# Reading a minibinder interface on an aldo/keto reductase

The surface this binder covers, on an aldo/keto reductase from Bacillota, is mostly loops, where arginines lie among polar and hydrophobic side chains. The binder is a small helical protein of 64 residues with an acidic tail.

Target sequence: MKRIPLGKSGILVPSVAVGCRRICDVEEKQAEALLDTALELGCNFFDHADIYGQGACESRFAQAIHMSPSVREKIILQSKCGIGPGRMYDSSKEHILSSVDGILGRLQTEYLDVLLLHRPDALVEPEEVAEAFDILYRSGKVRFFGVSNHRSSQIRLLQKYVKQPLVADQLQFSIVNSSMVQIGMEANMGTDGAVDRDGGVLDFCRENEITIQTWSPFQYGYRSGVFLGNPKFRELDDAIGELAQKYGTTDTAVAAAWILRHPAKMQLVAGTTKPSRLKEICQAADLMLTREEWYRLYLAAGHMLP

Starting binder: MSYLDPALAADLAALVSAPIGIKAAKKRFEKLMKGQPPKVQEEALDVFLFYWGPAYYDDEDDDN

Co-folded model of the target and the binder:
């Protein structure tokens, strides 16, 4: 498994992470098979959140991996907090501390490798985040910190107060959902792709050594669906299929390789619960698309080069 | 203005806080929506999707 730096953490992580959002939707034996396959592939980075299954997914993970001190030292655990309870975001000190205790209990471990703020709280007080993170760091409950779904200015504000380096920002990104690369190529143009939606988050993360972790790597739109095998994306699917044949691999592996090809060294979060699909996605780590092939897929997705 | 009567609102609140997976949650949601007017279903879906959003439309079933 190809390994990449996780921001300024000083650790190397697999380029493909296992997202555990749906792990409580499958039978226990299938969950065990998924996790065994992940460990065999060297995909030993597991992404969680306290709200997944309202805690059931973290509990199922610990059960299915047979959590123990010897298992814990072989894996990298990431989780997230700050959504809810209820229809709100909450990045208060009290809520962060309470959420981490719940996460540790459900995961049956004394520490996380990474904690992310799941969504930006419009009412955030950065000093409270900094206090919570310092307490969690000094107590040994959390090793590294990051964010999810934050724009560049929000990360900059937090980092002004947080003593620990923010090592990751988890963002939606795929060949079709690629606005954070489009904005840089359409600078100062009157096109839709030139609209600043994220504050230049791609270049900000690259400049500040923050790893982008991609969620929904095979989706288009927001809650719209998967582009692979979809008639709406015939040109893209044909181009993917030709490259899959060239490299002797699957369409899934090519679509994932497009994300991993970017020099920002993004970490792909795979959401599948099927061991065979995880194997296909992990094959992408061994692919190196050429510059020409990367732009070919970009254009086939319906994006423009000015 | 809410189109959810108090009994349905209570059932939906219990569902969105339940420690279950998205597959089980979708099944219960669909059962609650059976026979409900379109306006009620639309409002209930907005509430449901706050807790289950990306997972509701994720690639889990389409990846076969």
């Amino acid at each position: 498994m190809k390994r990449i730096p996780l921001g300024k953490s000083g650790i190397l992580v697999p380029s493909v992470a296992v997202g555990c959002r749906r792990i409580c939707d499958v039978e226990e034996k299938q969950a065990e098979a998924l996790l065994d396959t992940a460990l065999e592939l060297g995909c030993n980075f597991f992404d969680h959140a306290d709200i997944y299954g309202q805690g059931a997914c973290e509990s199922r993970f610990a059960q299915a991996i047979h959590m123990s001190p010897s298992v814990r030292e072989k894996i990298i655990l990431q989780s997230k907090c700050g959504i809810g309870p209820g229809r709100m975001y909450d990045s208060s000190k009290e809520h962060i501390l309470s959420s981490v205790d719940g996460i540790l209990g459900r995961l049956q471990t004394e520490y996380l490798d990474v904690l992310l703020l799941h969504r930006p709280d419009a009412l955030v007080e950065p000093e409270e985040v900094a206090e919570a993170f310092d307490i969690l760091y000094r107590s040994g409950k959390v090793r590294f910190f990051g964010v999810s779904n934050h724009r560049s200015s929000q990360i900059r504000l937090l980092q002004k107060y947080v003593k620990q380096p923010l090592v990751a920002d988890q963002l939606q990104f795929s060949i079709v959902n690629s606005s954070m690369v489009q904005i840089g190529m359409e600078a100062n143009m009157g096109t839709d792709g030139a609209v600043d939606r994220d504050g230049g988050v791609l270049d900000f993360c690259r400049e500040n050594e923050i790893t982008i972790q991609t969620w929904s790597p095979f989706q288009y739109g927001y809650r719209s669906g998967v582009f692979l095998g979809n008639p709406k994306f015939r040109e893209l699917d044909d181009a993917i299929g030709e490259l899959a044949q060239k490299y002797g691999t699957t369409d899934t592996a090519v679509a994932a390789a497009w994300i991993l090809r970017h020099p920002a060294k993004m970490q792909l979060v795979a959401g599948t619960t099927k061991p065979s699909r995880l194997k296909e996605i992990c094959q992408a780590a061994d692919l190196m698309l050429t510059r020409e092939e990367w732009y070919r897929l970009y254009l086939a997705a319906g994006h423009m080069l000015p | 203005m809410s189109y959810l009567d108090p009994a349905l609102a209570a059932d939906l609140a219990a569902l969105v806080s339940a420690p279950i997976g998205i597959k089980a949650a979708k099944k219960r949601f669909e059962k609650l929506m059976k026979g409900q007017p379109p306006k009620v279903q639309e409002e209930a879906l907005d509430v449901f999707l706050f807790y289950w959003g990306p997972a509701y439309y994720d690639d889990e079933d389409d990846d076969n």

All structures and binding effects here are predicted by computer, not measured at the bench. Each design makes replacements in the baseline, the best binder so far.

## 1. V16M and D62A

The binder's V16, in helix 1, grazes target Q54, while D62 in the tail has no lasting contact. Relative to the baseline, V16M with D62A is predicted to give a roughly equivalent binder. Its placement on the target is uncertain, so contacts cannot explain the result. Neither replacement is kept.

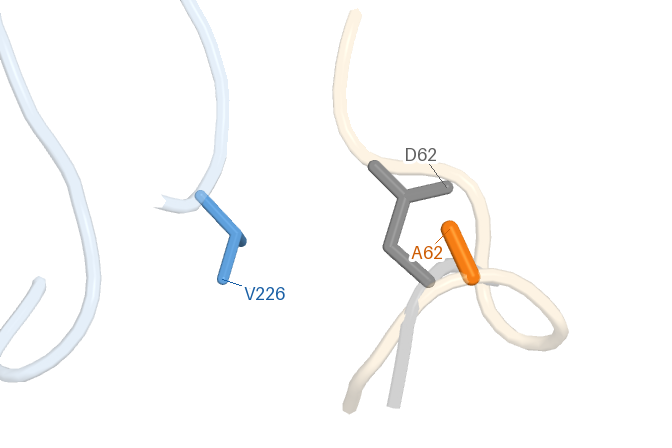
D62A is shown with target V226, with the old side chain gray, the new one orange and the target blue. Throughout, dashed lines are the polar contacts of just the one model drawn; the text counts only contacts that most of the models share.

## 2. I22L

In binder helix 2, I22 rests against target R22, and its backbone hydrogen-bonds to target D25. If you make I22L, predicted binding stays about the same. Leucine keeps the backbone bond but loses the packing, while binder E60 gains a salt bridge to target R277. These changes may offset each other, and the baseline stands.

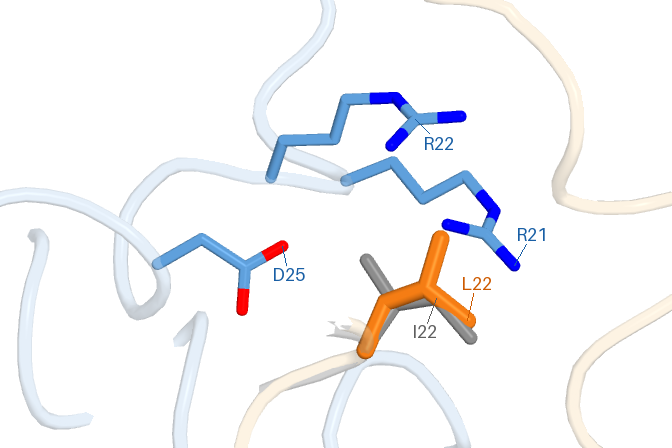
I22L is shown with target R21, R22 and D25.

## 3. Y57F and D63Y

Both positions lie in the binder's tail, where Y57 leans on target R223 and D63 forms a salt bridge with target R277. With Y57F and D63Y, predicted affinity improves, and both enter the baseline.

F57 still leans on R223. Y63 nestles against target F218, V226, L228, T252 and R277, hydrogen-bonding to T252 and R277. Tyrosine plausibly suits this mixed patch by offering both a ring and a hydroxyl, though neither replacement is tested alone.

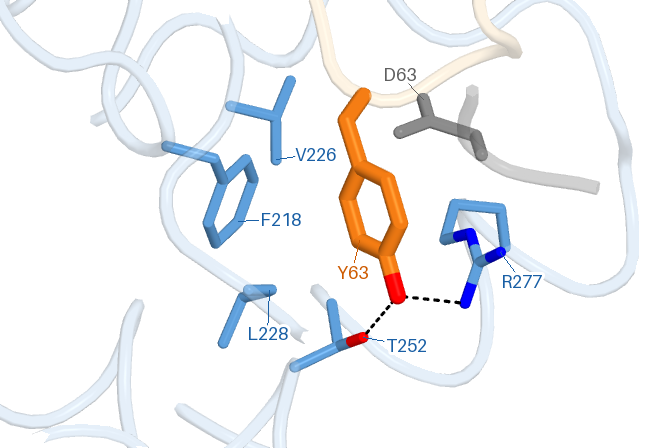
D63Y is shown with target F218, V226, L228, T252 and R277, with the old binder laid onto the new pose.

## 4. W52Q

The binder's W52, in helix 3, now only brushes target Q54. Relative to the baseline, W52Q makes a far better binder in the prediction, and it is carried forward.

Q52 hydrogen-bonds to target R21 through both side chain and backbone. Binder Y51 gains a hydrogen bond to the backbone of target R87, and binder I22 shifts its packing from target D25 to R21. The likely benefit is exchanging an underused bulky ring for an amide that can accept a hydrogen bond from arginine.

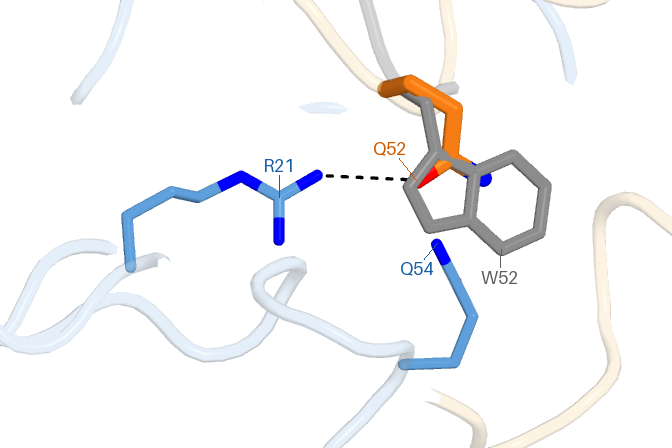
W52Q is shown with target R21 and Q54.

## 5. A24L and V47L

Binder A24 in helix 2 lightly touches target D25, as V47 in helix 3 does target R87. If you make A24L and V47L, predicted binding goes down, so both are dropped.

Neither leucine makes more than a glancing contact. Binder I22 loses its packing on target R21, although binder A55 gains some there and binder D46 gains a backbone hydrogen bond to target R87. The added bulk may nudge the helices without filling useful space.

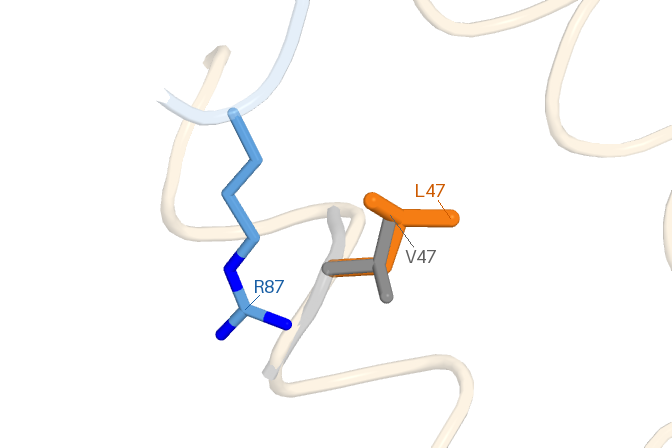
V47L is shown with target R87.

## 6. G53L

Binder G53, just past helix 3, skims target R223. With G53L, predicted affinity worsens, and the glycine stays. Leucine finds no stable partner, though binder A55 settles against target R21. Glycine permits backbone angles that other residues resist, which may matter where this helix ends.

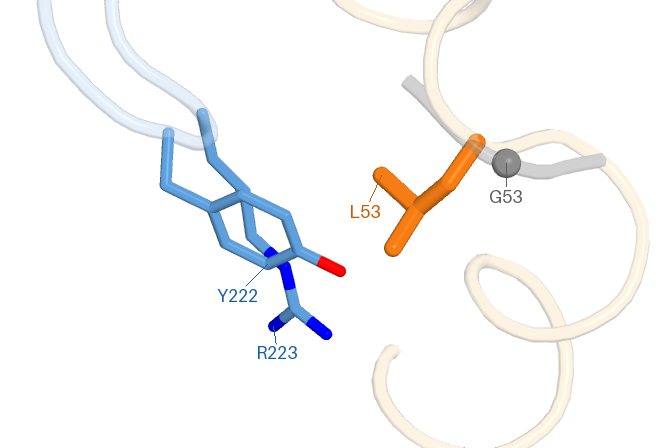
G53L is shown with target Y222 and R223.

## 7. L49I and A55R

Binder L49 in helix 3 lies against target R223, and A55 in the following loop grazes target R21. Relative to the baseline, L49I with A55R is predicted to make a far poorer binder, and the pair is discarded.

No reliable pose emerges, so explanations are tentative. An arginine near R21 could be repelled, or isoleucine's branching close to the backbone could disturb the helix.

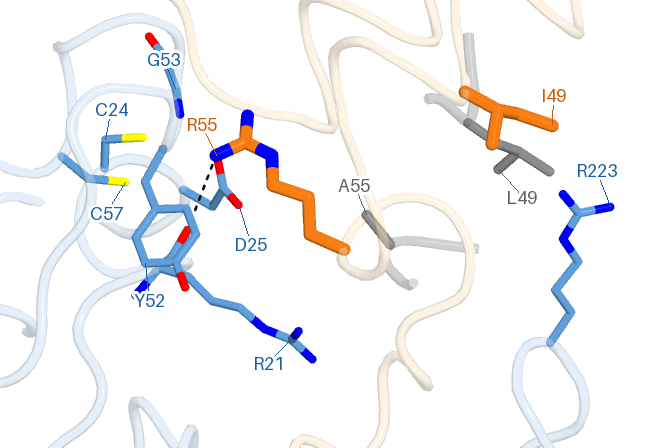
A55R and L49I are shown with target R21, C24, D25, Y52, G53, C57 and R223.

## 8. I22L and V47I

Binder I22 now contacts target R21 and R22 and keeps its backbone bond to D25, while binder V47 only brushes target R87. If you make I22L and V47I, predicted binding goes up, and both join the baseline.

L22 retains just the backbone bond, whereas I47 packs against R87. Binder D46 gains a salt bridge to target R223, and the backbone of binder V16 hydrogen-bonds to target Q54. Since I22L was neutral earlier, V47I is the likelier contributor, although the baseline has changed since then. Isoleucine extends valine while keeping its branching, a shape that may fit here better than the leucine of design 5.

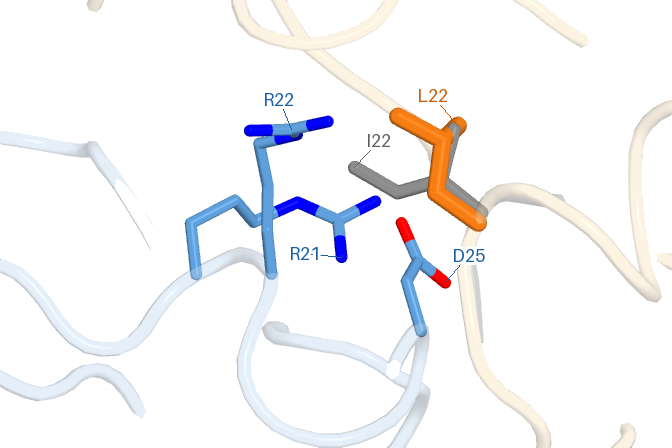
I22L is shown with target R21, R22 and D25.

## 9. I20Q and Q52E

Binder I20, in the loop before helix 2, makes a backbone-to-backbone hydrogen bond with target G53, and binder Q52 hydrogen-bonds to target R21. With I20Q and Q52E, predicted affinity worsens, and neither is retained.

Both backbone bonds survive, and E52 forms a salt bridge with R21. In the tail, D61 trades a backbone bond to target K274 for a salt bridge, and Y63 gains packing on target F218. These contacts do not explain the decline. Stripping water from glutamate may be costly, or I20 may support the binder's fold.

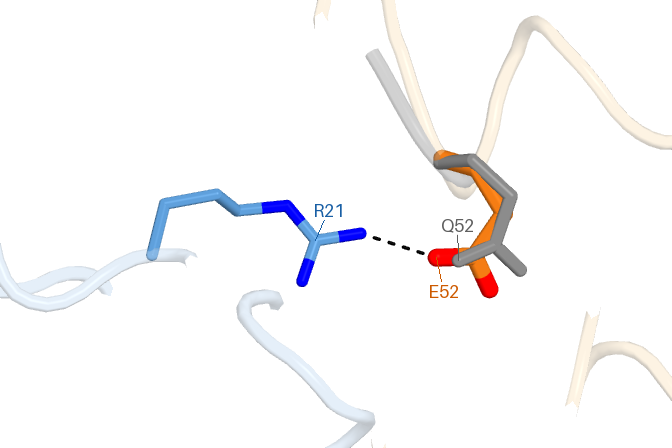
Q52E is shown with target R21.

## 10. F50L and D58G

Binder F50 in helix 3 nestles among target I83, R87, M88 and Y89. In the tail, D58 lies against target R22, forms a salt bridge with it and hydrogen-bonds to target Q219. Relative to the baseline, F50L with D58G makes a far poorer binder in the prediction, so both are dropped.

L50 reaches only I83 and R87, and G58 merely skims the target. Binder Y51 also moves its hydrogen bond from the backbone of target R87 to that of G86. Lost packing and lost charge pairing could each contribute.

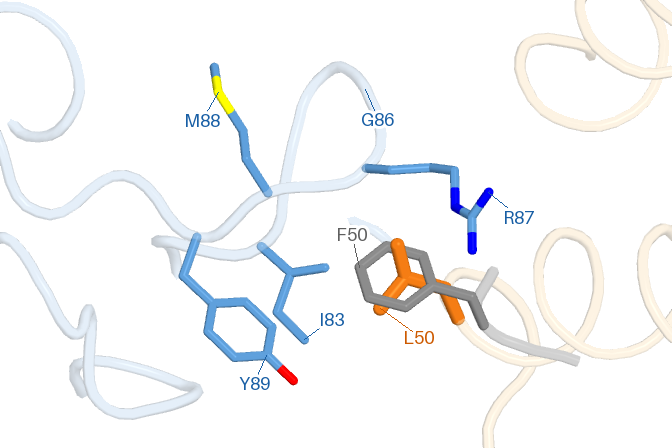
F50L is shown with target I83, G86, R87, M88 and Y89.

## 11. F50M

This replacement changes only binder F50, the ring against target I83, R87, M88 and Y89. If you make F50M, predicted binding falls sharply, and phenylalanine stays. The design has no dependable pose. Methionine is also hydrophobic, so the site probably needs the flat, rigid shape of the ring as well.

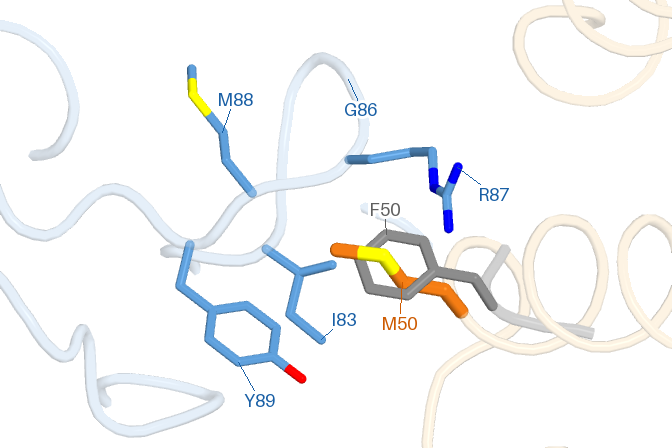
F50M is shown with target I83, G86, R87, M88 and Y89.

## 12. Y51A

Binder Y51 in helix 3 covers target G86 and hydrogen-bonds to the backbone of target R87. With Y51A, predicted affinity worsens, and the baseline stands.

A51 makes only a backbone hydrogen bond to target Q54. Binder P54 and A55 gain packing on target H118 and W215 respectively, but binder D46, D58 and D61 lose polar links to target R223, Q219 and K274. Such scattered changes suggest that the tyrosine helps position the whole binder.

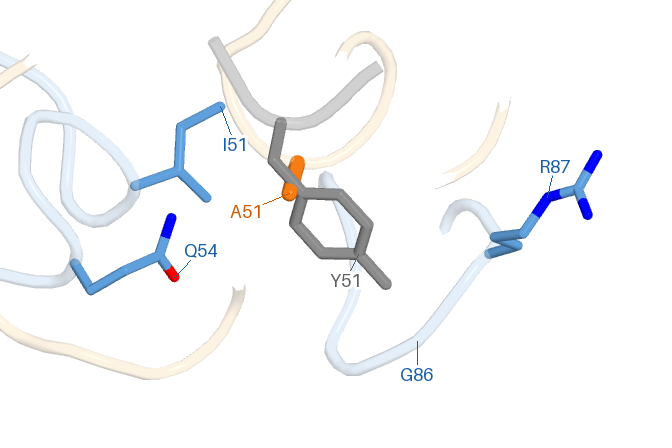
Y51A is shown with target I51, Q54, G86 and R87.

## 13. D46A and F50Y

In binder helix 3, D46 pairs with target R223, and F50 sits against target I83, R87, M88 and Y89. Relative to the baseline, D46A with F50Y is predicted to make a far poorer binder, and neither is kept.

The pose is unresolved. Alanine cannot form the salt bridge, and tyrosine's hydroxyl may crowd a snug site, but their effects cannot be separated.

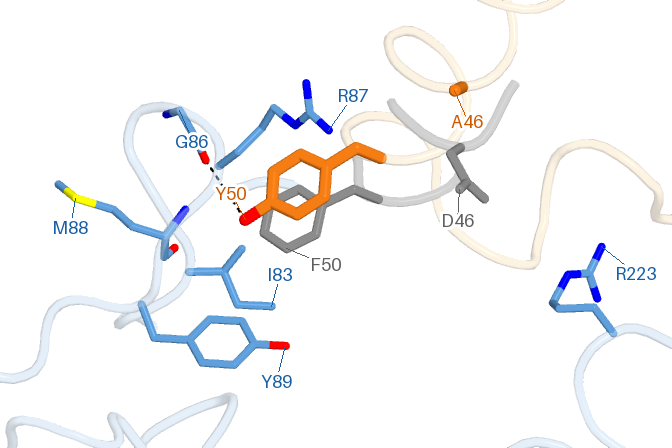
F50Y and D46A are shown with target I83, G86, R87, M88, Y89 and R223.

## 14. P19M and G21N

In the binder loop before helix 2, P19 grazes target G53, Q54 and A56, while G21 brushes target C24 and D25. If you make P19M and G21N, predicted binding drops steeply, and both are discarded.

No trustworthy pose is found. Proline and glycine may shape this loop so that neighboring backbone groups can hydrogen-bond to the target.

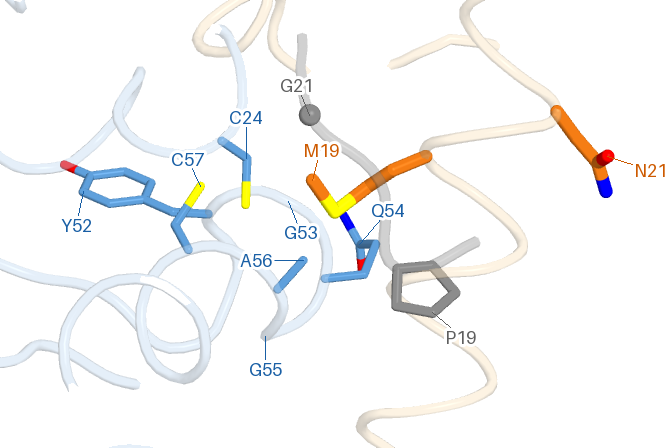
P19M and G21N are shown with target C24, Y52, G53, Q54, G55, A56 and C57, with the variant laid onto the earlier design's pose.

## What this target wants

The best overall is design 8, which carries I22L, V47I, W52Q, Y57F and D63Y. It has a confidently modelled interface and is predicted to bind far better than the start.

Final binder: MSYLDPALAADLAALVSAPIGLKAAKKRFEKLMKGQPPKVQEEALDIFLFYQGPAYFDDEDDYN

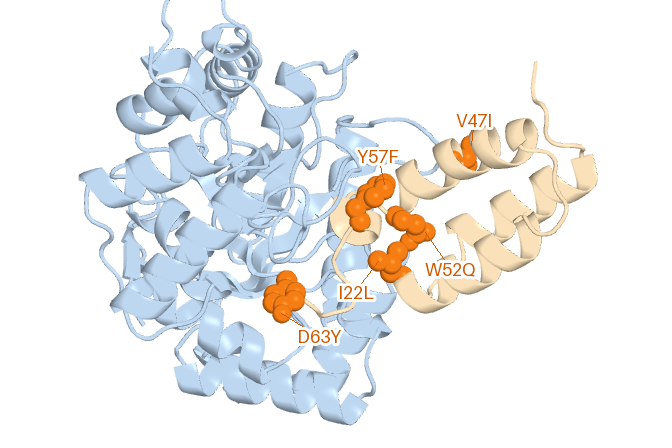
The final complex shows the target in pale blue, the binder in pale orange and the side chains that differ from the start as orange spheres.

The clearest predicted preferences lie in binder helix 3: phenylalanine at 50 against the target's I83–Y89 loop, tyrosine at 51 reaching that loop's backbone, and glutamine at 52 bonding to target R21. Glycine is favored just beyond, at 53.

With less certainty, because these positions changed in pairs, the predictions favor binder I47 against target R87, L49 and F57 against target R223, and Y63 by target L228 and R277. They also favor aspartates at binder 46 and 58, facing target R223 and R22, and keeping P19, I20 and G21 in the loop whose backbone meets target G53.

They argue against methionine at 50, trimming Y51 to alanine and adding bulk at 53. Arginine at 55 and glutamate at 52 are also suspect: on this arginine-rich surface, even a design with new salt bridges can lose predicted affinity.